Nanobody design against a 3-hydroxyacyl-CoA dehydrogenase NAD binding domain-containing protein

Target, from leotiomyceta: MSMIKTVGIVGTGVIGASWTGLFLARGLRVVVSDPASGSGQKLDKYLKTIWPDLKKIGLAPGASLDNYQFVGASLKDHYSKVDFVQEVSLTVSIF

Starting nanobody (both chains numbered sequentially, without an antibody scheme): QVQLVESGGGLVQPGGSLRLSCAASGSISSLNVMGWYRQAPGKQRELVAHIPLGLSPDYADSVKGRFTISRDNAKNTVYLQMNSLKPEDTAVYYCNEQSIYDLLLENLGRKGYGSWGQGTQVTVSS

In silico complex, binder last:
């Protein structure tokens, strides 16, 4: 039985944005933070750009772009709804 | 497998500039990331920069502020503008294309995923 339903992501560079897209494609909810200005708008554009290709590969039941939320600079006020936090860097970190 | 051809390397004095080009044959999916890596003599291949579609590029700390990666989607070509070159930038520079799956599911830093060019030599020497 899977207990993970919501993932927190810190960072919206290529690694964090890619994790966000892949978790969404797996039917999870994603909460994303990044302190950089404009990061939420860039993330939204990226996800919309890659979503058609993710659909071609196949989506899990319930997968939707509506399942992510950009929460600004920090996940601090959102930890209670997050089951797992994936921190990202320029190098990929596999949890 | 996409074929990648690098060009633009050469010999340059410290403080000089070079612009590398990487032309890709074939379509590159929005799920793929292009980038530049480099390998100096006796060292492991290291990331220089990534450029995903629609996102800001990411850079290695050693090149931030000096190198700029850019992309021309109509020409299927990625560029690396290298300014303020230092002797420690001397290396063979490789263009790379890999899926975000390969980027995320394996340990980054292990070269060998995706498509690679043959490399172009950059030498910074007085």

All structures and effects on binding here are computed predictions, and none was measured.

Step 1. G54P changed a CDR2 glycine that only grazed target K42. In the computational screen, it was predicted to strengthen binding. The proline rested against target K45 and Y46, although binder L53 lost its contact with target T49. The ring probably supplied packing surface that glycine lacked, and may also have stiffened the loop. This variant became the template, the best design so far.

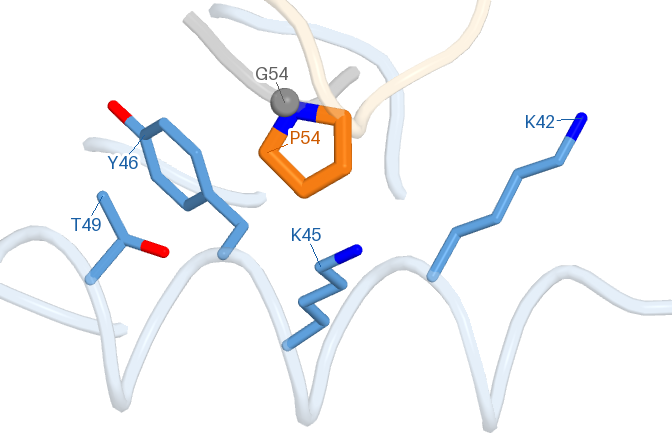
G54P beside target K42, K45, Y46 and T49, with the old side chain gray, the new one orange and target residues blue. Throughout, dashed lines are the polar contacts of just the one model drawn; the discussion ignores those that don't recur across predictions.

Step 2. P52A changed a CDR2 residue lying against target V14, while E106S and G112A changed CDR3 positions without steady contacts. The variant's predicted binding outperformed the template's. A52 kept the V14 contact, and S106 and A112 still made no steady ones. Binder P54 gained target K42 and binder D58 gained target G13, while binder S30 and L55 each lost an interaction. CDR2 may have settled differently, but no single change could be credited. All three were carried forward.

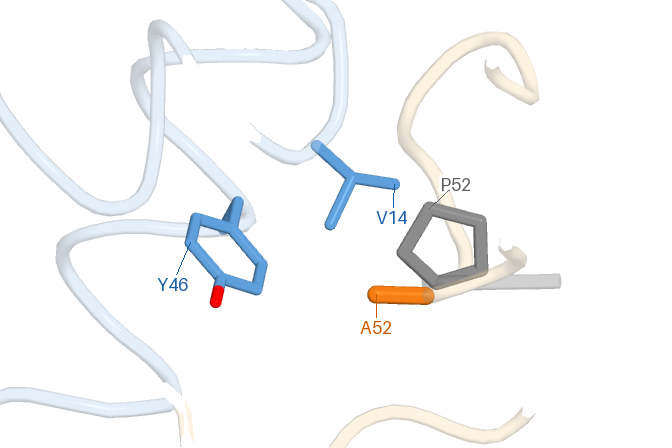
P52A with target V14 and Y46.

Step 3. S30T, L31F, D58R and L103I came together. In CDR1, S30 had touched target T49 and I50 and hydrogen-bonded to D53, while L31 lay against target I50, D53, L54 and I57. D58 had hydrogen-bonded to the backbone of target V14 and I15, and L103 had touched I15. Incorporating the four was expected to reduce affinity sharply. No reliable binding arrangement emerged, and the template stayed. Arginine could not accept hydrogen bonds as aspartate had, one possible cause among several.

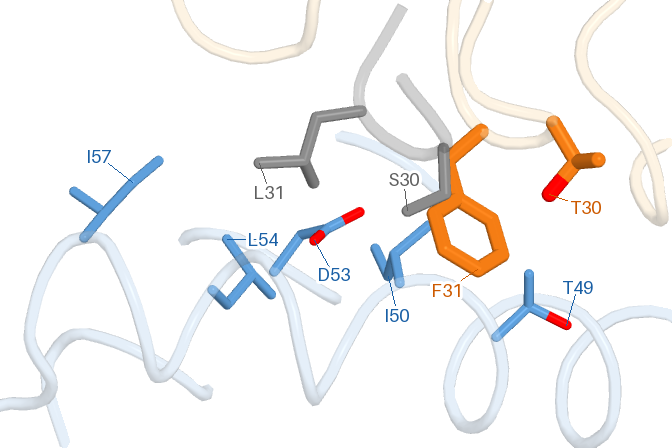
L31F and S30T in superimposed designs, with target T49, I50, D53, L54 and I57.

Step 4. I100N, L103M, N107T and A112V were all in CDR3. I100 had touched target S18 and L22, L103 had touched target I15, and the other two had no steady partner. The variant probably bound better, according to the model. The nanobody shifted, bringing N100 against target I50, M103 against V14 and I15, T107 against S18, W19 and L22, and V112 against V92. CDR1 lost contacts with target I50 and D53. Broader CDR3 coverage of the hydrophobic surface likely outweighed that loss, and the whole set entered the template.

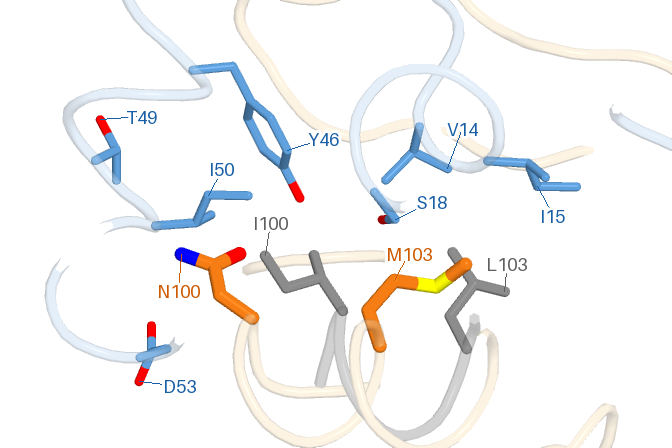
I100N and L103M in superimposed designs, with target V14, I15, S18, Y46, T49, I50 and D53.

Step 5. Next came S56P, at a CDR2 serine that lightly brushed target G13 and K42. It was predicted to hurt binding. Proline reached target T12 and G13, but binder P54 lost target K45 and binder V112 lost target V92. A second rigid ring in this loop may have disturbed the fit, so serine stayed.

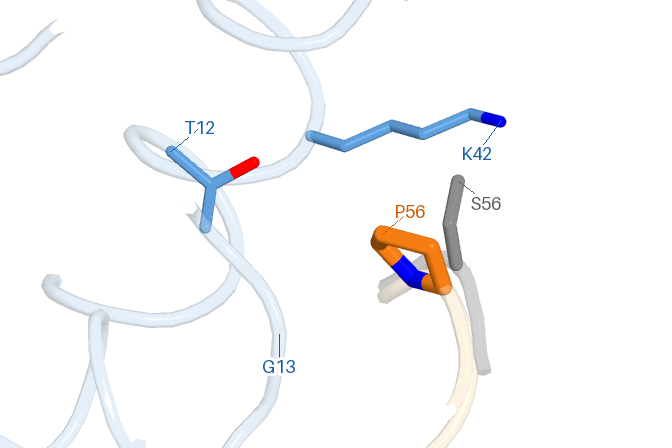
S56P with target T12, G13 and K42.

Step 6. V112G removed the CDR3 side chain that lay against target V92. The computed verdict on binding was detrimental. Glycine only grazed target F95, and binder M103 lost target I15, though binder L55 gained target A17. Less nonpolar surface and a looser loop were plausible reasons. Valine was retained.

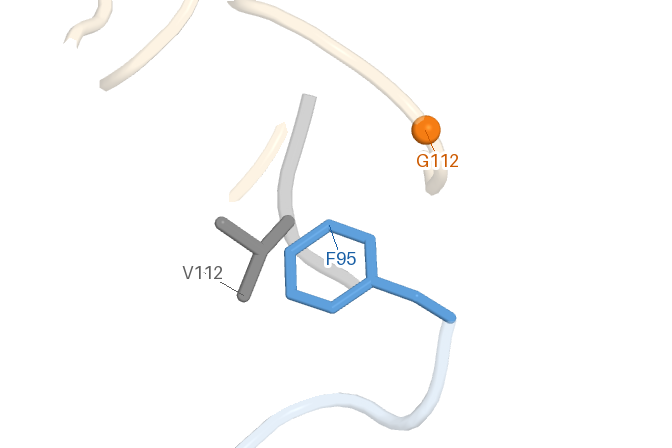
V112G in superimposed designs, with target F95.

Step 7. H50L, L55V and D58V all altered CDR2. H50 had covered target V14 and I15, L55 had touched target V14, K42 and Y46, and D58 had hydrogen-bonded to the V14 backbone. The screen predicted that this set would greatly weaken binding. The model could not place the variant with confidence, and it was dropped. Valine has less reach than leucine and cannot replace aspartate's hydrogen bond, so either loss could have contributed, as could H50L.

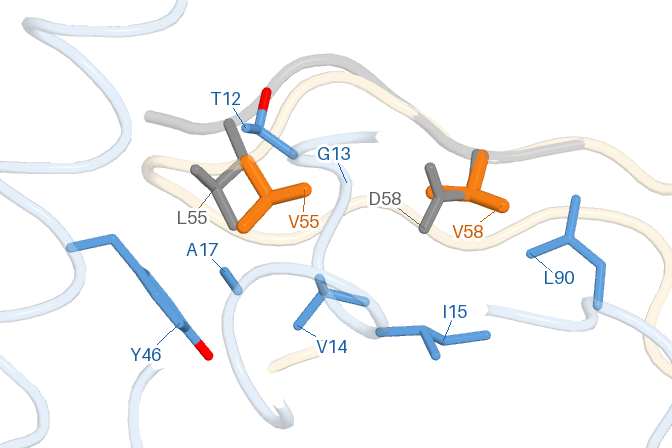
L55V and D58V in superimposed designs, with target T12, G13, V14, I15, A17, Y46 and L90.

Step 8. P54V and L55M changed the pair resting on target K42 and Y46. With them came L105M, at a light contact with target I57, and R110K, at light contacts with target W19, Q86, V92 and S93. Predicted binding fell far below the template's. No dependable complex was modelled, and the set was discarded. Each swap kept its broad chemical class, which suggested that shape mattered at one or more of these positions.

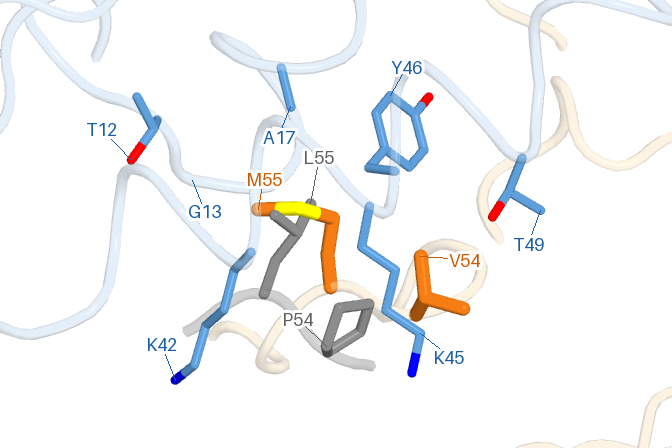
L55M and P54V with target T12, G13, A17, K42, K45, Y46 and T49.

Step 9. L55Y, L104Y, T107M and V112Y enlarged four side chains. L55 had touched target V14, K42 and Y46, and L104 had spanned target S18, L22, D53, L54 and I57. T107 had met target S18, W19 and L22, and V112 had met target V92. Incorporating these changes was expected to cut affinity severely. The variant had no convincing placement and was set aside. Crowding was a reasonable guess, though it could not be traced to one site.

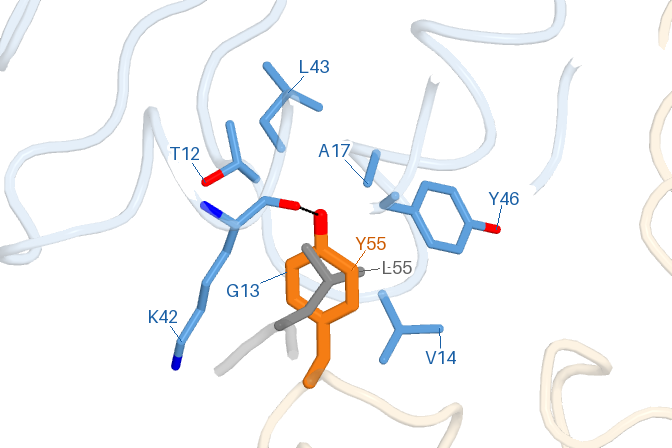
L55Y with target T12, G13, V14, A17, K42, L43 and Y46.

Step 10. D58N replaced the aspartate that touched target G13 and hydrogen-bonded to the V14 backbone. By the model's estimate, the variant probably bound worse. Asparagine kept the G13 contact but lost the hydrogen bond. Since the two side chains are similar in size, the likely difference was the carboxylate, a strong acceptor for backbone NH groups near the start of a helix. D58 stayed.

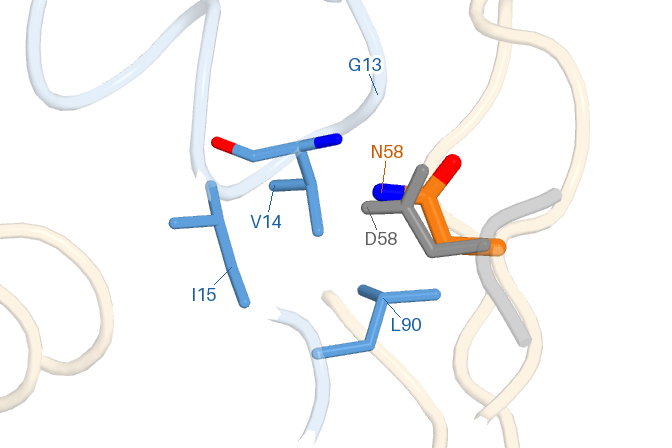
D58N with target G13, V14, I15 and L90.

Step 11. Next came Y101L, at a CDR3 tyrosine lying across target D53, K56 and I57. It made little predicted difference to binding. Leucine kept D53 and I57 and gave up K56, suggesting that nonpolar packing mattered more here than the ring or its hydroxyl. The template kept tyrosine.

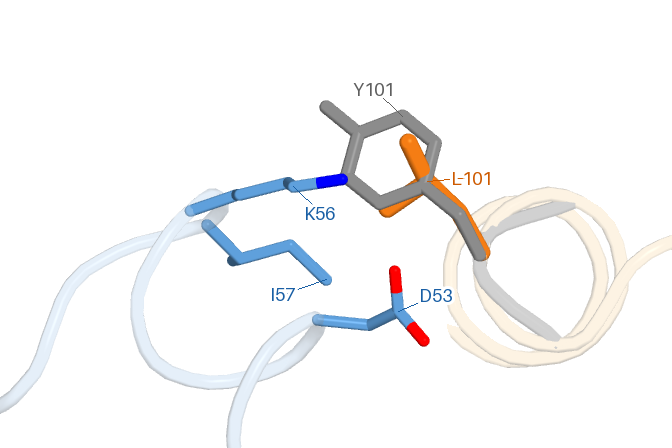
Y101L with target D53, K56 and I57.

Step 12. P54R, L55I, Y101H and L108F were combined. P54 and L55 had shared target K42 and Y46, Y101 had covered target D53, K56 and I57, and L108 had touched target L22. The computed verdict was strongly detrimental to binding. The nanobody shifted, leaving R54 on target T49, I55 on V14 and Y46, F108 on I4, and H101 without a steady partner. Binder A52 and M103 both lost target V14. New CDR1 contacts apparently could not compensate, and nothing was kept.

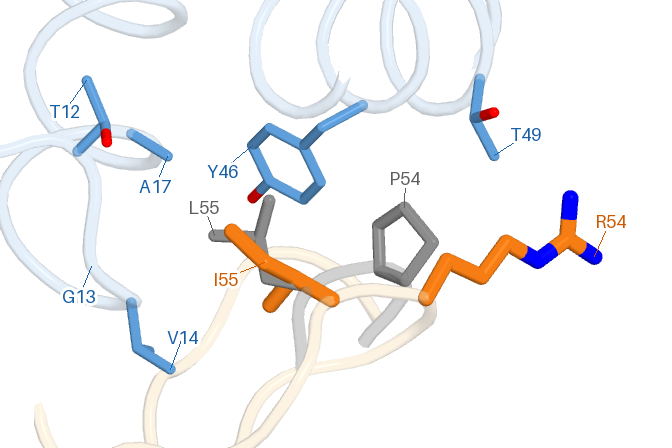
L55I and P54R in superimposed designs, with target T12, G13, V14, A17, Y46 and T49.

Step 13. L108S changed a CDR3 leucine whose only steady partner was target L22. The screen predicted much weaker binding. This change alone left the model without a reliable complex, so leucine stayed. A small polar serine presumably could not cover L22, and the leucine may also have supported the loop's shape.

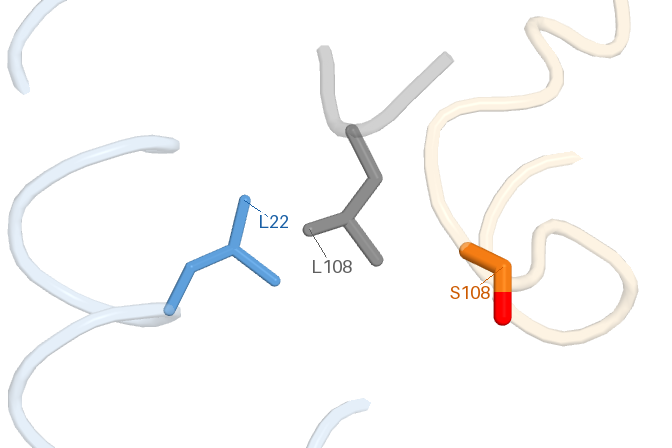
L108S in superimposed designs, with target L22.

Step 14. A52S, T107A and K111P changed residues that had respectively touched target V14, covered target S18, W19 and L22, and brushed target S93. The variant underperformed the template by a wide margin in predicted binding. S52 merely grazed target V14 and Y46, A107 grazed W19 and L22, and P111 had no steady contact. Binder H50 and M103 also lost target I15. Thinner packing in both loops was the likely cost, and all three were dropped.

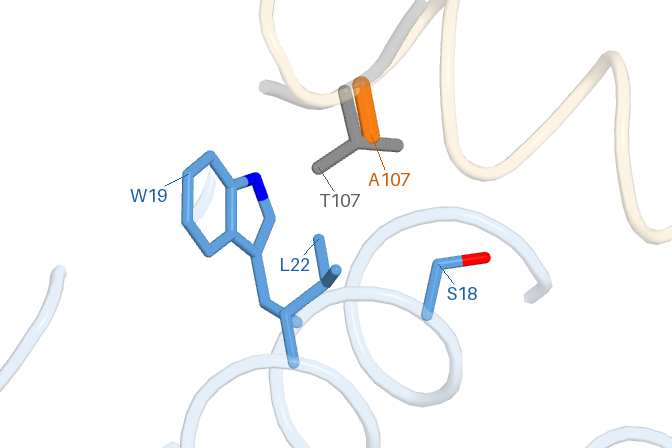
T107A with target S18, W19 and L22.

Step 15. L53Y, P54N, L55N and L104I came together. L53 had brushed target Y46, P54 and L55 had rested on target K42 and Y46, and L104 had bridged target S18 and L22 to D53, L54 and I57. Incorporating them was expected to lower affinity greatly. No trustworthy arrangement was found, and the template stood. Two polar amides may have suited the CDR2 packing site poorly, though the other changes could also have been responsible.

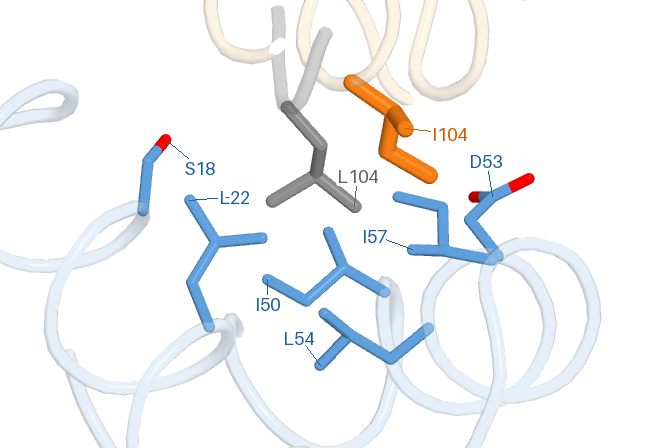
L104I in superimposed designs, with target S18, L22, I50, D53, L54 and I57.

Step 16. M34R changed a CDR1 residue with no steady target contact. The model indicated that the variant probably bound better. Arginine made no steady contact either, but binder S56 gained a hydrogen bond to target K42. Any benefit was presumably indirect, and the contacts did not explain how it arose. The change was kept.

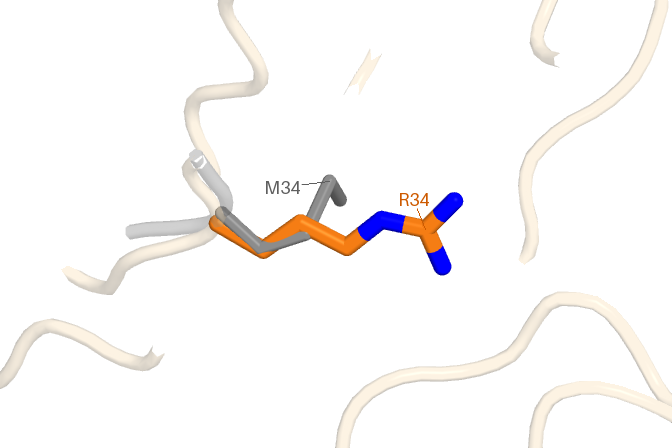
M34R, with no target residue close enough to be drawn.

The step 16 variant was the best overall, with a confidently modelled interface and far better predicted binding than the start. It carried M34R, P52A, G54P, I100N, L103M, E106S, N107T and G112V.

Final sequence: QVQLVESGGGLVQPGGSLRLSCAASGSISSLNVRGWYRQAPGKQRELVAHIALPLSPDYADSVKGRFTISRDNAKNTVYLQMNSLKPEDTAVYYCNEQSNYDMLLSTLGRKVYGSWGQGTQVTVSS

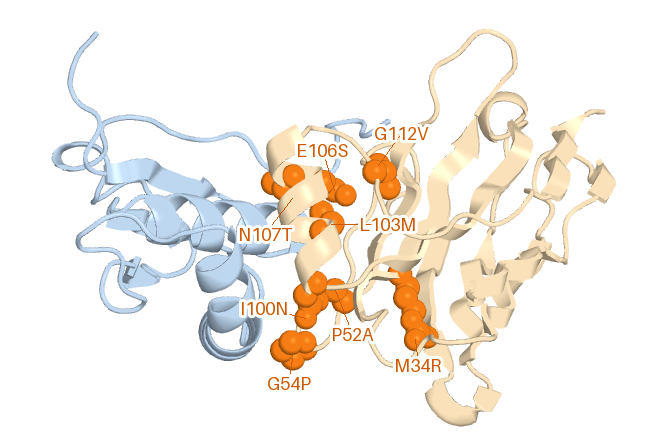
The whole final complex, with the target pale blue, the binder pale orange and side chains that differ from the start as orange spheres.

For this target, the predictions favored close nonpolar packing from CDR2 and CDR3, supported by a few hydrogen bonds. Single changes gave the clearest evidence: proline at binder 54 against target K42, K45 and Y46, aspartate at 58 for the target V14 backbone, leucine at 108 on target L22, and valine at 112, which ended up against target I94. Serine at 56 and arginine at 34 were also preferred, and 101 accepted tyrosine or leucine.

Binder H50, A52, L55 and M103 surrounded target V14, medium-sized L104 and T107 covered target S18 and L22, and N100 hydrogen-bonded to target Y46. These were only varied in groups, so their individual requirements remained less certain. The predictions argued against removing the carboxylate at 58, putting proline at 56, shrinking 108 or 112 to serine or glycine respectively, and replacing several closely packed residues at once with bulkier or more polar ones.